# Side-chain chemistry at the interface of a SecB minibinder

A site made of a strand edge, exposed loops and scattered nonpolar side chains poses two chemical problems at once. Its backbone amides and carbonyls need hydrogen-bond partners to replace the water that a binder displaces, while its hydrocarbon surface needs a cover of matching shape. The target studied here, the preprotein translocase subunit SecB from Eubacteriales, presented such a site to a 66-residue minibinder.

Target sequence: MIDLEKTMVREIKYVNKLGDNATINLESSIKYDSNYNKKEQQSLGKVFLKVGDEDGKKDFYLSIEFHGVFHVDEDLEADVVSNETYKLLYPHLQAYVSSVTALSGIPPLRLPSFQ

Starting binder sequence: MKELFEVSLKYIDNGKEYTVPARFELDIDGKEITIKFRVEELVPSKVVFELLNQLSDAAYEEIKKQ

In silico complex, binder last:
Amino acid sequence: MIDLEKTMVREIKYVNKLGDNATINLESSIKYDSNYNKKEQQSLGKVFLKVGDEDGKKDFYLSIEFHGVFHVDEDLEADVVSNETYKLLYPHLQAYVSSVTALSGIPPLRLPSFQ
Amino acid sequence: MKELFEVSLKYIDNGKEYTVPARFELDIDGKEITIKFRVEELVPSKVVFELLNQLSDAAYEEIKKQ
């Protein structure tokens, strides 16, 4: 059994400087790191989401470092824990992104599902 | 693996429907997925996010084929 105990937004950056008209030249990336401590029956999942132009002009940019703390009540391999914790954490990230973007006055962004 | 896809998107502005060509590139490298979105035509900024969501949906359909 793998239980999500806690979620945390460790860092968020949001910039929307779009003028009246725009072209679209944006990059979206998602990376997942899983640190499983078998002795402590605990895993820390870290999702790194970036949308926009990180290096150049930042007319639109969203960056989130999102963590989940899990209890792992089974004897599992690290790659299994990584995959299962990502599946459990992803819906929380999507809900957070949808809320932040909607509250910022734009349509809620949908992230591509990577399942 | 990098792969480029071309799609047509639609939006409505002032009651008129427009079709714009768009592209996205999937770059899947183990633990990281990167998607680059490109619409070269100038569009009203109010529809940018609607178009991004269309592109995200199209990218999802391609990722599912993996």

All structures and binding changes were computed with a prediction model, and none was measured experimentally.

In the starting complex, the binder's third strand paired with the target strand running from I24 to I30. The binder's helix began against the target loop from L18 to A22 and continued along a second target loop, from I106 to F114. Each variant carried one or more swaps in the binder and was compared with the parent, the best design at that point.

## 1. E41Q and L42F

With E41Q and L42F, predicted binding was essentially unchanged, and the parent was kept. Both swaps lay in the loop after the binder's third strand. Residue 41 only grazed target A22 and T23, whether charged or neutral. Phenylalanine at 42 kept the leucine's contacts with target N21 and A22 and also reached T23, but these small or polar neighbors probably offered a ring little burial.

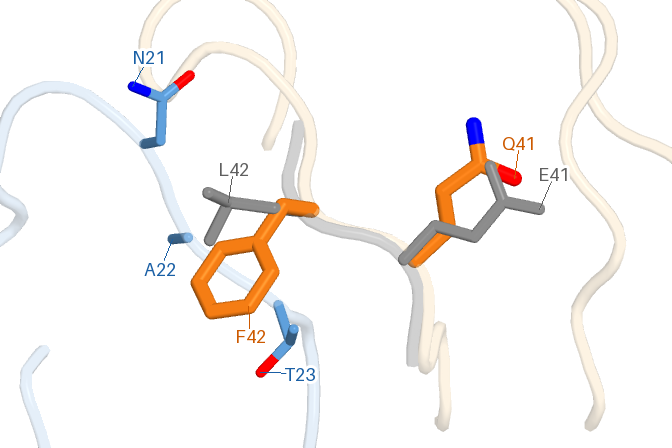
Binder swaps L42F and E41Q beside target N21, A22 and T23, with old side chains gray, new ones orange and target residues blue. Dashes in these pictures mark polar contacts in a single prediction; a bond that most other predictions lack is treated as absent in the text.

## 2. I35V, F37Q and S45T

The calculation was indifferent to I35V, F37Q and S45T together, so the parent stayed. The two strand positions kept their backbone pairing with target S28 and L26, although the shorter V35 no longer reached target F114. At the start of the helix, T45 preserved the serine's hydrogen bonds to the backbone of target G19, D20 and N21 and added packing against L18. Retaining the hydroxyl plausibly made this a conservative exchange.

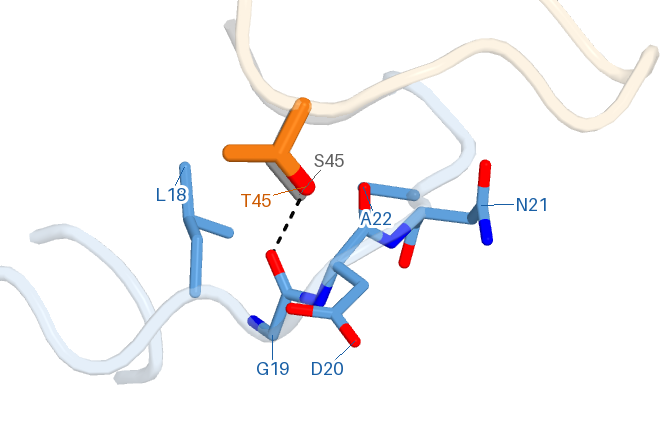
S45T beside target L18, G19, D20, N21 and A22.

## 3. L42F

L42F alone left predicted affinity about where it was and was not retained. The ring again added target T23 to the contacts with N21 and A22. Elsewhere, binder L52 lost target I24, and binder S56 lost R110 and P112 of the target. A larger footprint on this loop brought no net benefit.

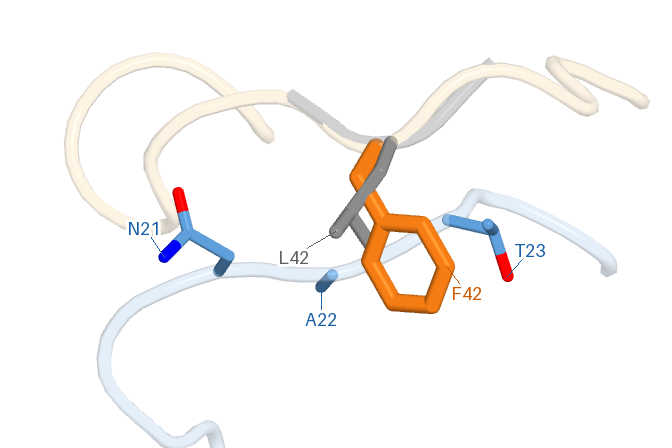
L42F beside target N21, A22 and T23.

## 4. F49W, L52F and Q54E

The helix swaps F49W, L52F and Q54E made no appreciable difference to predicted binding and were set aside. Binder F49 had rested among target L18, F60, I106 and P107; tryptophan kept all four and reached L26 and L109. Residue 52 traded target I24 and L26 for V51 and L109, while E54, like the glutamine, stayed at the fringe of target R110. This nonpolar patch appeared to accept extra aromatic bulk without rewarding it.

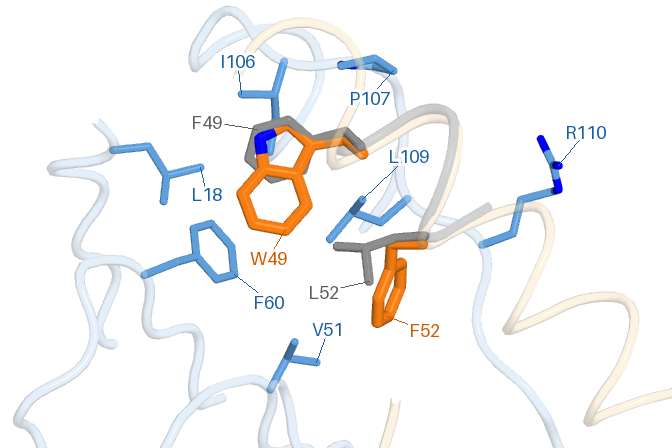
F49W and L52F among target L18, V51, F60, I106, P107, L109 and R110.

## 5. R38Y, N53M and I63V

Combining R38Y, N53M and I63V reduced predicted binding, and the parent stood. The model could not place this variant reliably, so only the old contacts were informative. Binder R38 had hydrogen-bonded to target N25, N53 to the backbone of target P108 and R110, and I63 had touched target F114. Methionine cannot reproduce an amide's hydrogen bonds, but its share of the loss could not be separated.

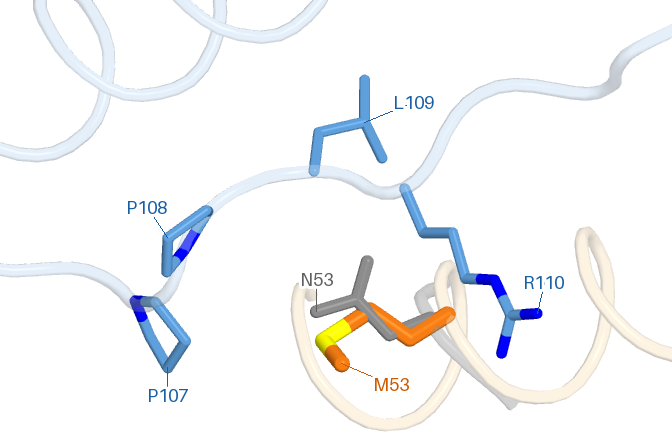
N53M beside target P107, P108, L109 and R110.

## 6. R38P

R38P was disfavored by the calculation and discarded. No dependable binding geometry emerged. Arginine had packed against target N25 and hydrogen-bonded to it, which proline could not replicate. Proline also lacks a backbone NH and restricts the chain, so it may have distorted the strand between binder residues 37 and 39, both paired with the target.

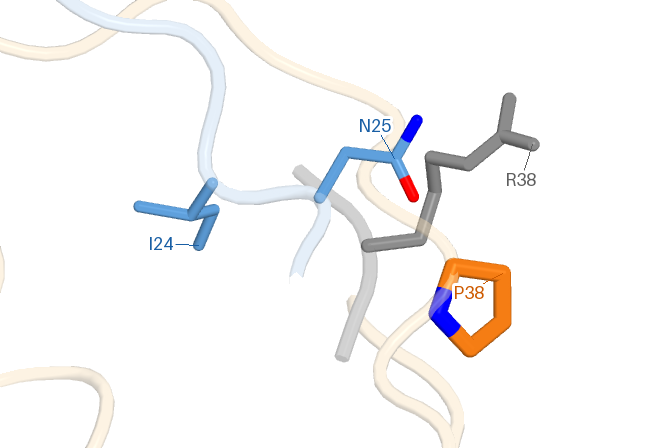
R38P beside target I24 and N25.

## 7. F37I, E40D and S45D

Predicted affinity was much lower with F37I, E40D and S45D, and the variant was dropped. Its placement was uncertain. In the parent, F37 had paired with target L26 through the backbone, E40 had scarcely met target T23, and S45 had bonded to the target backbone from G19 to N21. A carboxylate close to that loop's carbonyls and to target D20 could have been repelled, though no swap was isolated.

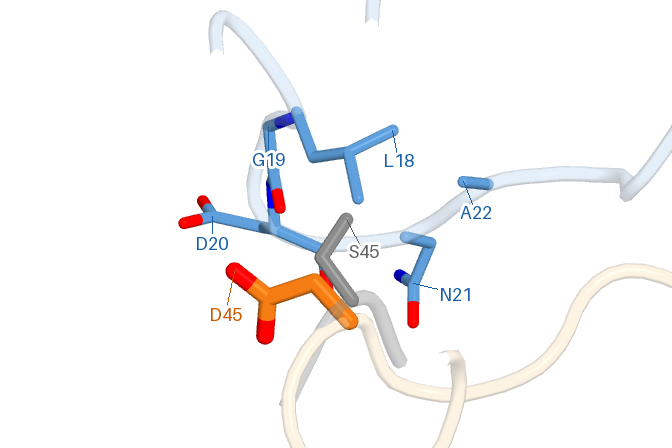
S45D beside target L18, G19, D20, N21 and A22.

## 8. R38S and V39Y

The strand swaps R38S and V39Y sharply reduced predicted binding, leaving the parent in place. The complex was again too uncertain to inspect. Serine may have been too short to replace the arginine's bond to target N25. Tyrosine may also have crowded the spot where the compact V39 had packed against target I24 and paired with its backbone.

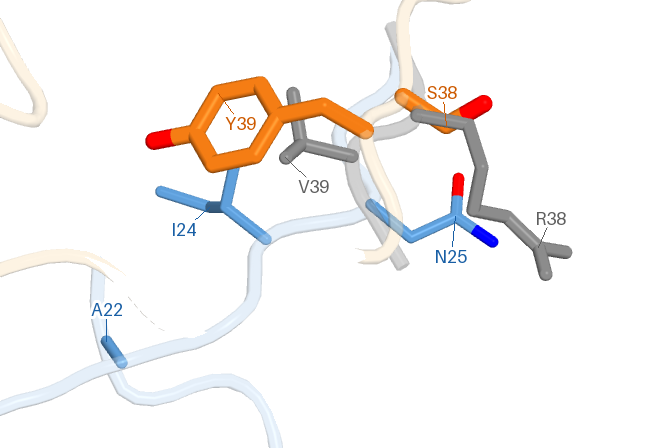
V39Y and R38S beside target A22, I24 and N25.

## 9. F37Y and E40D

F37Y with E40D improved predicted binding, and this variant became the parent. Tyrosine kept the backbone pairing with target L26 and added packing against target S28, whereas residue 40 remained marginal to target T23. A ring with a polar tip could suit the boundary between a leucine and a serine, but this comparison alone could not apportion the gain.

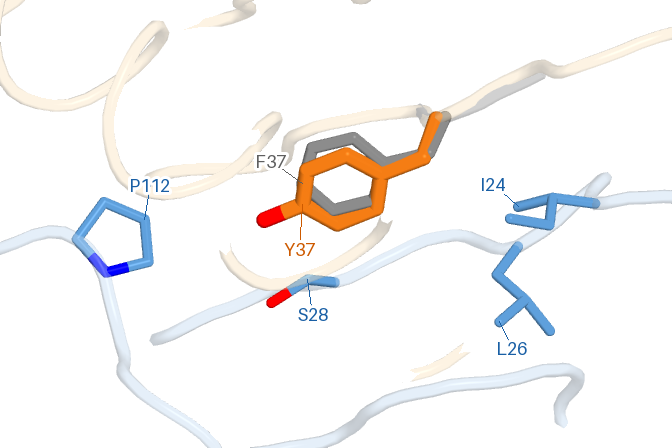
F37Y among target I24, L26, S28 and P112.

## 10. S8E, A59V and Y60K

The calculation strongly favored S8E, A59V and Y60K, and all three were carried forward. Residue 8, in the binder's first strand, had no persistent target contact in either form. In the helix, V59 reached target P112, which alanine had not, while residue 60 gave up P112 and kept S113. Binder K31 gained packing against target Y32, S82 and N83, although binder Y37 lost target S28. Valine's branched hydrocarbon plausibly suited the proline ring, but the credit belonged to the set.

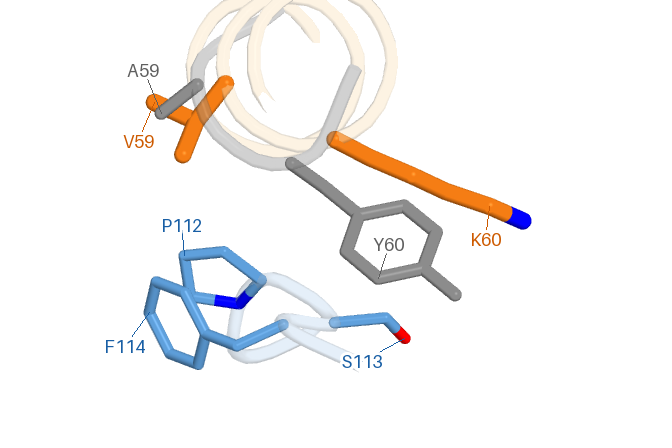
Y60K and A59V beside target P112, S113 and F114.

## 11. Y37F

The reversal Y37F greatly lowered predicted affinity, so tyrosine was kept. Backbone pairing with target L26 survived, and the only loss was a distant contact between binder K31 and target Y86. The variant isolated the tyrosine hydroxyl as important in this parent, although the contacts did not explain so large an effect.

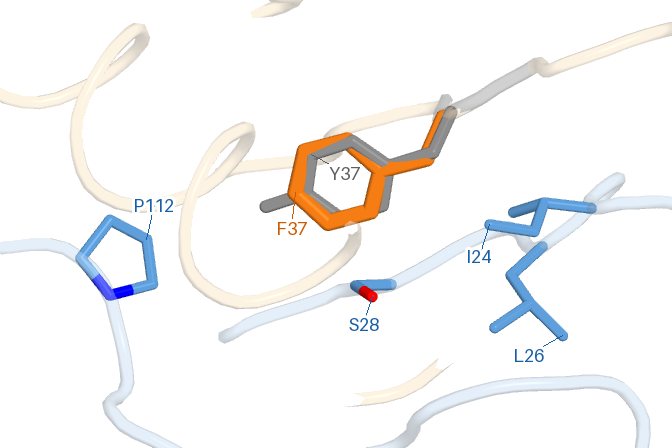
Y37F among target I24, L26, S28 and P112.

## 12. P44N and S56D

P44N and S56D were strongly disfavored by the calculation and not adopted. The model found no convincing arrangement of the chains. Binder P44 had only brushed target D20 and N21, but may have stiffened the approach to the helix. Binder S56 had packed on target P112 and hydrogen-bonded to the backbone of R110. If its partner was the carbonyl, an ionized aspartate could not have supplied the hydrogen.

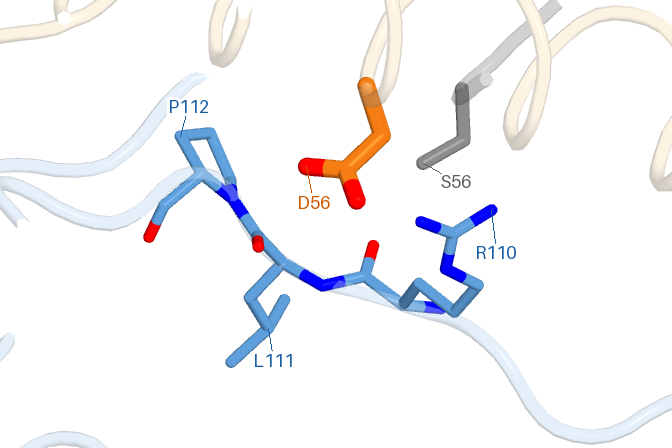
S56D beside target R110, L111 and P112.

## 13. F49H

Predicted binding was greatly reduced by F49H, which was rejected. Histidine kept target P107 and formed a hydrogen bond to the backbone of P108, but lost L18, F60 and I106. The binder shifted, bringing its E32 near the like-charged target D33. Since tryptophan had been tolerated in variant 4, the patch seemed to need a large hydrophobic ring, for which a smaller, polar one was a poor substitute.

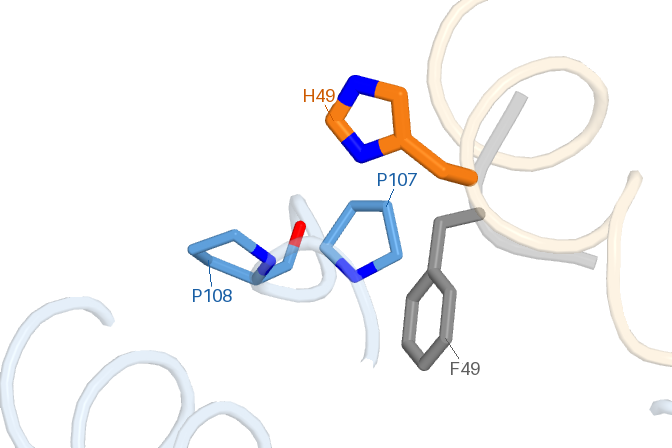
F49H beside target P107 and P108, with the old binder superposed on the new pose.

## 14. S56N

S56N raised predicted affinity and gave a new parent. Asparagine, like serine, bonded to the backbone of target R110 and packed against P112. Elsewhere, binder I35 gained target S28 and binder Y37 gained L26 and E27, while binder L52 lost target I24 and L26 and binder K60 lost S113. The longer amide may have preserved the hydrogen bond while letting the strand settle closer.

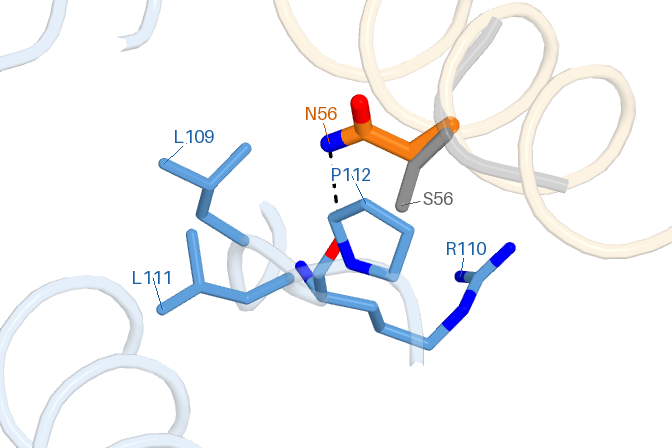
S56N beside target L109, R110, L111 and P112.

## 15. S45A and L52I

With S45A and L52I, predicted affinity fell steeply, and the parent was retained. Alanine still touched target L18 and made a backbone bond to A22, but the serine's bonds to G19, D20 and N21 disappeared. Binder I52 kept target L109 and added L26, while binder K31 lost packing at the far end. The missing hydroxyl was a likely cause, consistent with the tolerance of threonine, though L52I may have contributed.

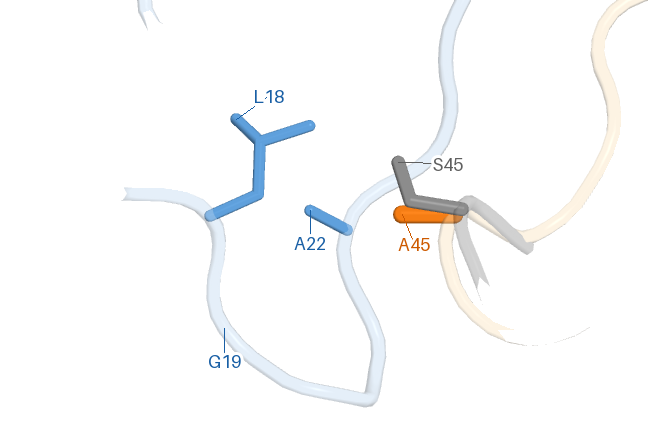
S45A beside target L18, G19 and A22, with the old binder superposed on the new pose.

## 16. I33A and N53W

The pair I33A and N53W was heavily disfavored by the calculation and went no further. In the strand, A33 still paired with target I30 and touched F114, albeit with less hydrocarbon. In the helix, W53 kept a bond to the backbone of target P108 and gained packing on P107 and P108, but lost L109 and the bond to R110. An indole cannot both donate and accept hydrogen bonds as an amide does, which may explain part of the decline.

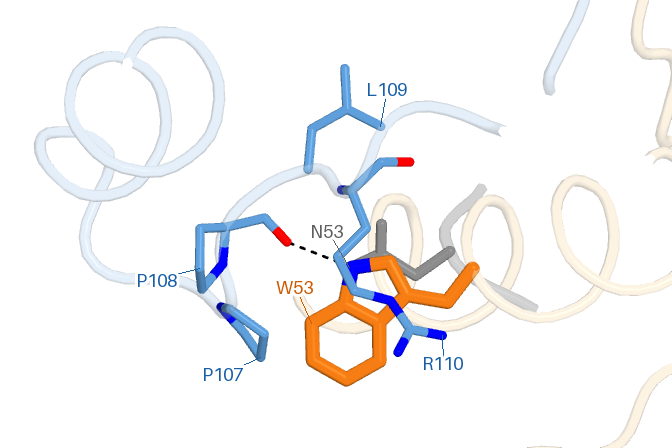
N53W beside target P107, P108, L109 and R110.

## 17. V39I, N56S and I63Y

V39I, N56S and I63Y together gave much lower predicted affinity and were abandoned. Each position kept its target partners: I24 for residue 39, R110 and P112 for 56, and F114 for 63. However, the strand packing gained with N56 disappeared. Returning to serine probably accounted for some of the loss, but the contacts did not reveal what the two bulkier residues cost.

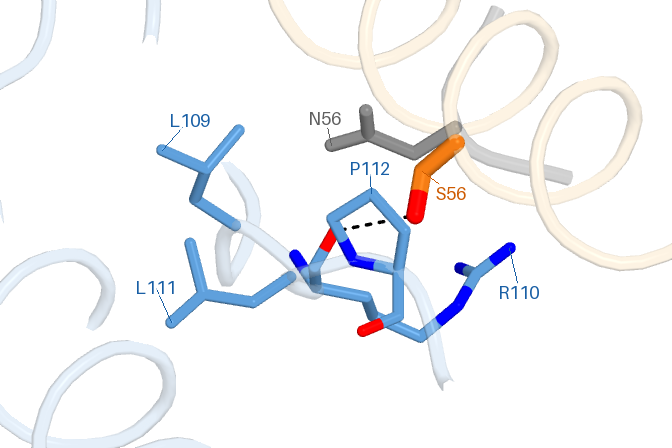
N56S beside target L109, R110, L111 and P112.

## 18. N56L

N56L markedly reduced predicted binding, so asparagine remained. Leucine lost the hydrogen bond to target R110 and made only glancing contact with R110 and P112. Binder V59 also lost P112, and strand packing on target E27 and S28 receded. Because leucine and asparagine are similar in size, the result suggested that the amide's polarity was what mattered.

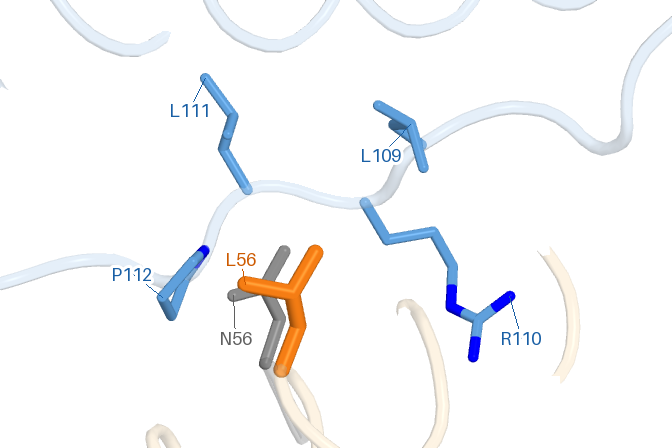
N56L beside target L109, R110, L111 and P112.

## 19. K31N, V39L and N56I

The calculation strongly disfavored K31N, V39L and N56I, and the parent was kept. No trustworthy complex was obtained. Binder K31 had lain against target Y32, S82, N83 and Y86 and hydrogen-bonded to N83, a span that asparagine might not cover. V39L altered the shape facing target I24, and N56I removed the amide bonded to target R110. The last swap echoed N56L, but any of the three could have contributed.

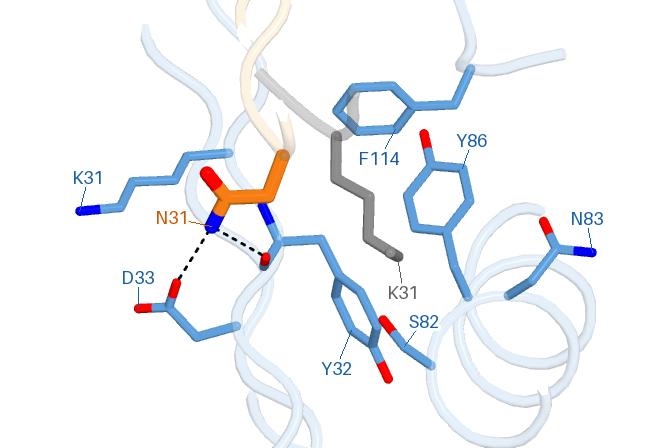
K31N beside target K31, Y32, D33, S82, N83, Y86 and F114.

## What the target wants from a binder

The best design was variant 14, which carried S8E, F37Y, E40D, S56N, A59V and Y60K. Its predicted binding was greatly improved over the start, and its interface was modelled with confidence.

Final binder sequence: MKELFEVELKYIDNGKEYTVPARFELDIDGKEITIKYRVDELVPSKVVFELLNQLNDAVKEEIKKQ

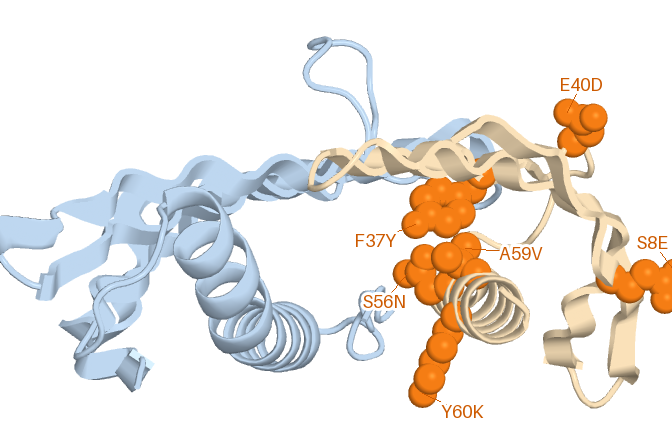
The final complex, with the target pale blue, the binder pale orange and side chains that differ from the start shown as orange spheres.

The predictions favored an intact strand pairing of binder I33, I35, Y37 and V39 with target I30, S28, L26 and I24. Tyrosine was preferred to phenylalanine at 37, where it hydrogen-bonded to target S28 in the final model. Binder K31 extended the interface to target N83 and Y86.

Along the helix, they favored neutral, polar side chains facing exposed target backbone: a small hydroxyl at 45 for the G19 to N21 loop, and asparagines at 53 and 56 for P108 and R110. Binder D57 formed a salt bridge with target R110, but was never varied. Nonpolar surfaces were best matched by a large hydrophobic ring at 49, against target L18, F60, I106 and P107, and by aliphatic residues at 59 and 63, against P112 and F114. Extra bulk at 42 brought no predicted gain.

Single swaps argued against proline at 38, histidine at 49, leucine at 56 and removal of the hydroxyl at 37. Combined swaps cast less certain doubt on larger residues at 39, alanine at 45, aspartate at 45 or 56, and hydrophobic replacements at 53. Overall, the predictions favored hydrogen-bond partners wherever the target exposed its backbone, with hydrophobic bulk reserved for its nonpolar patches.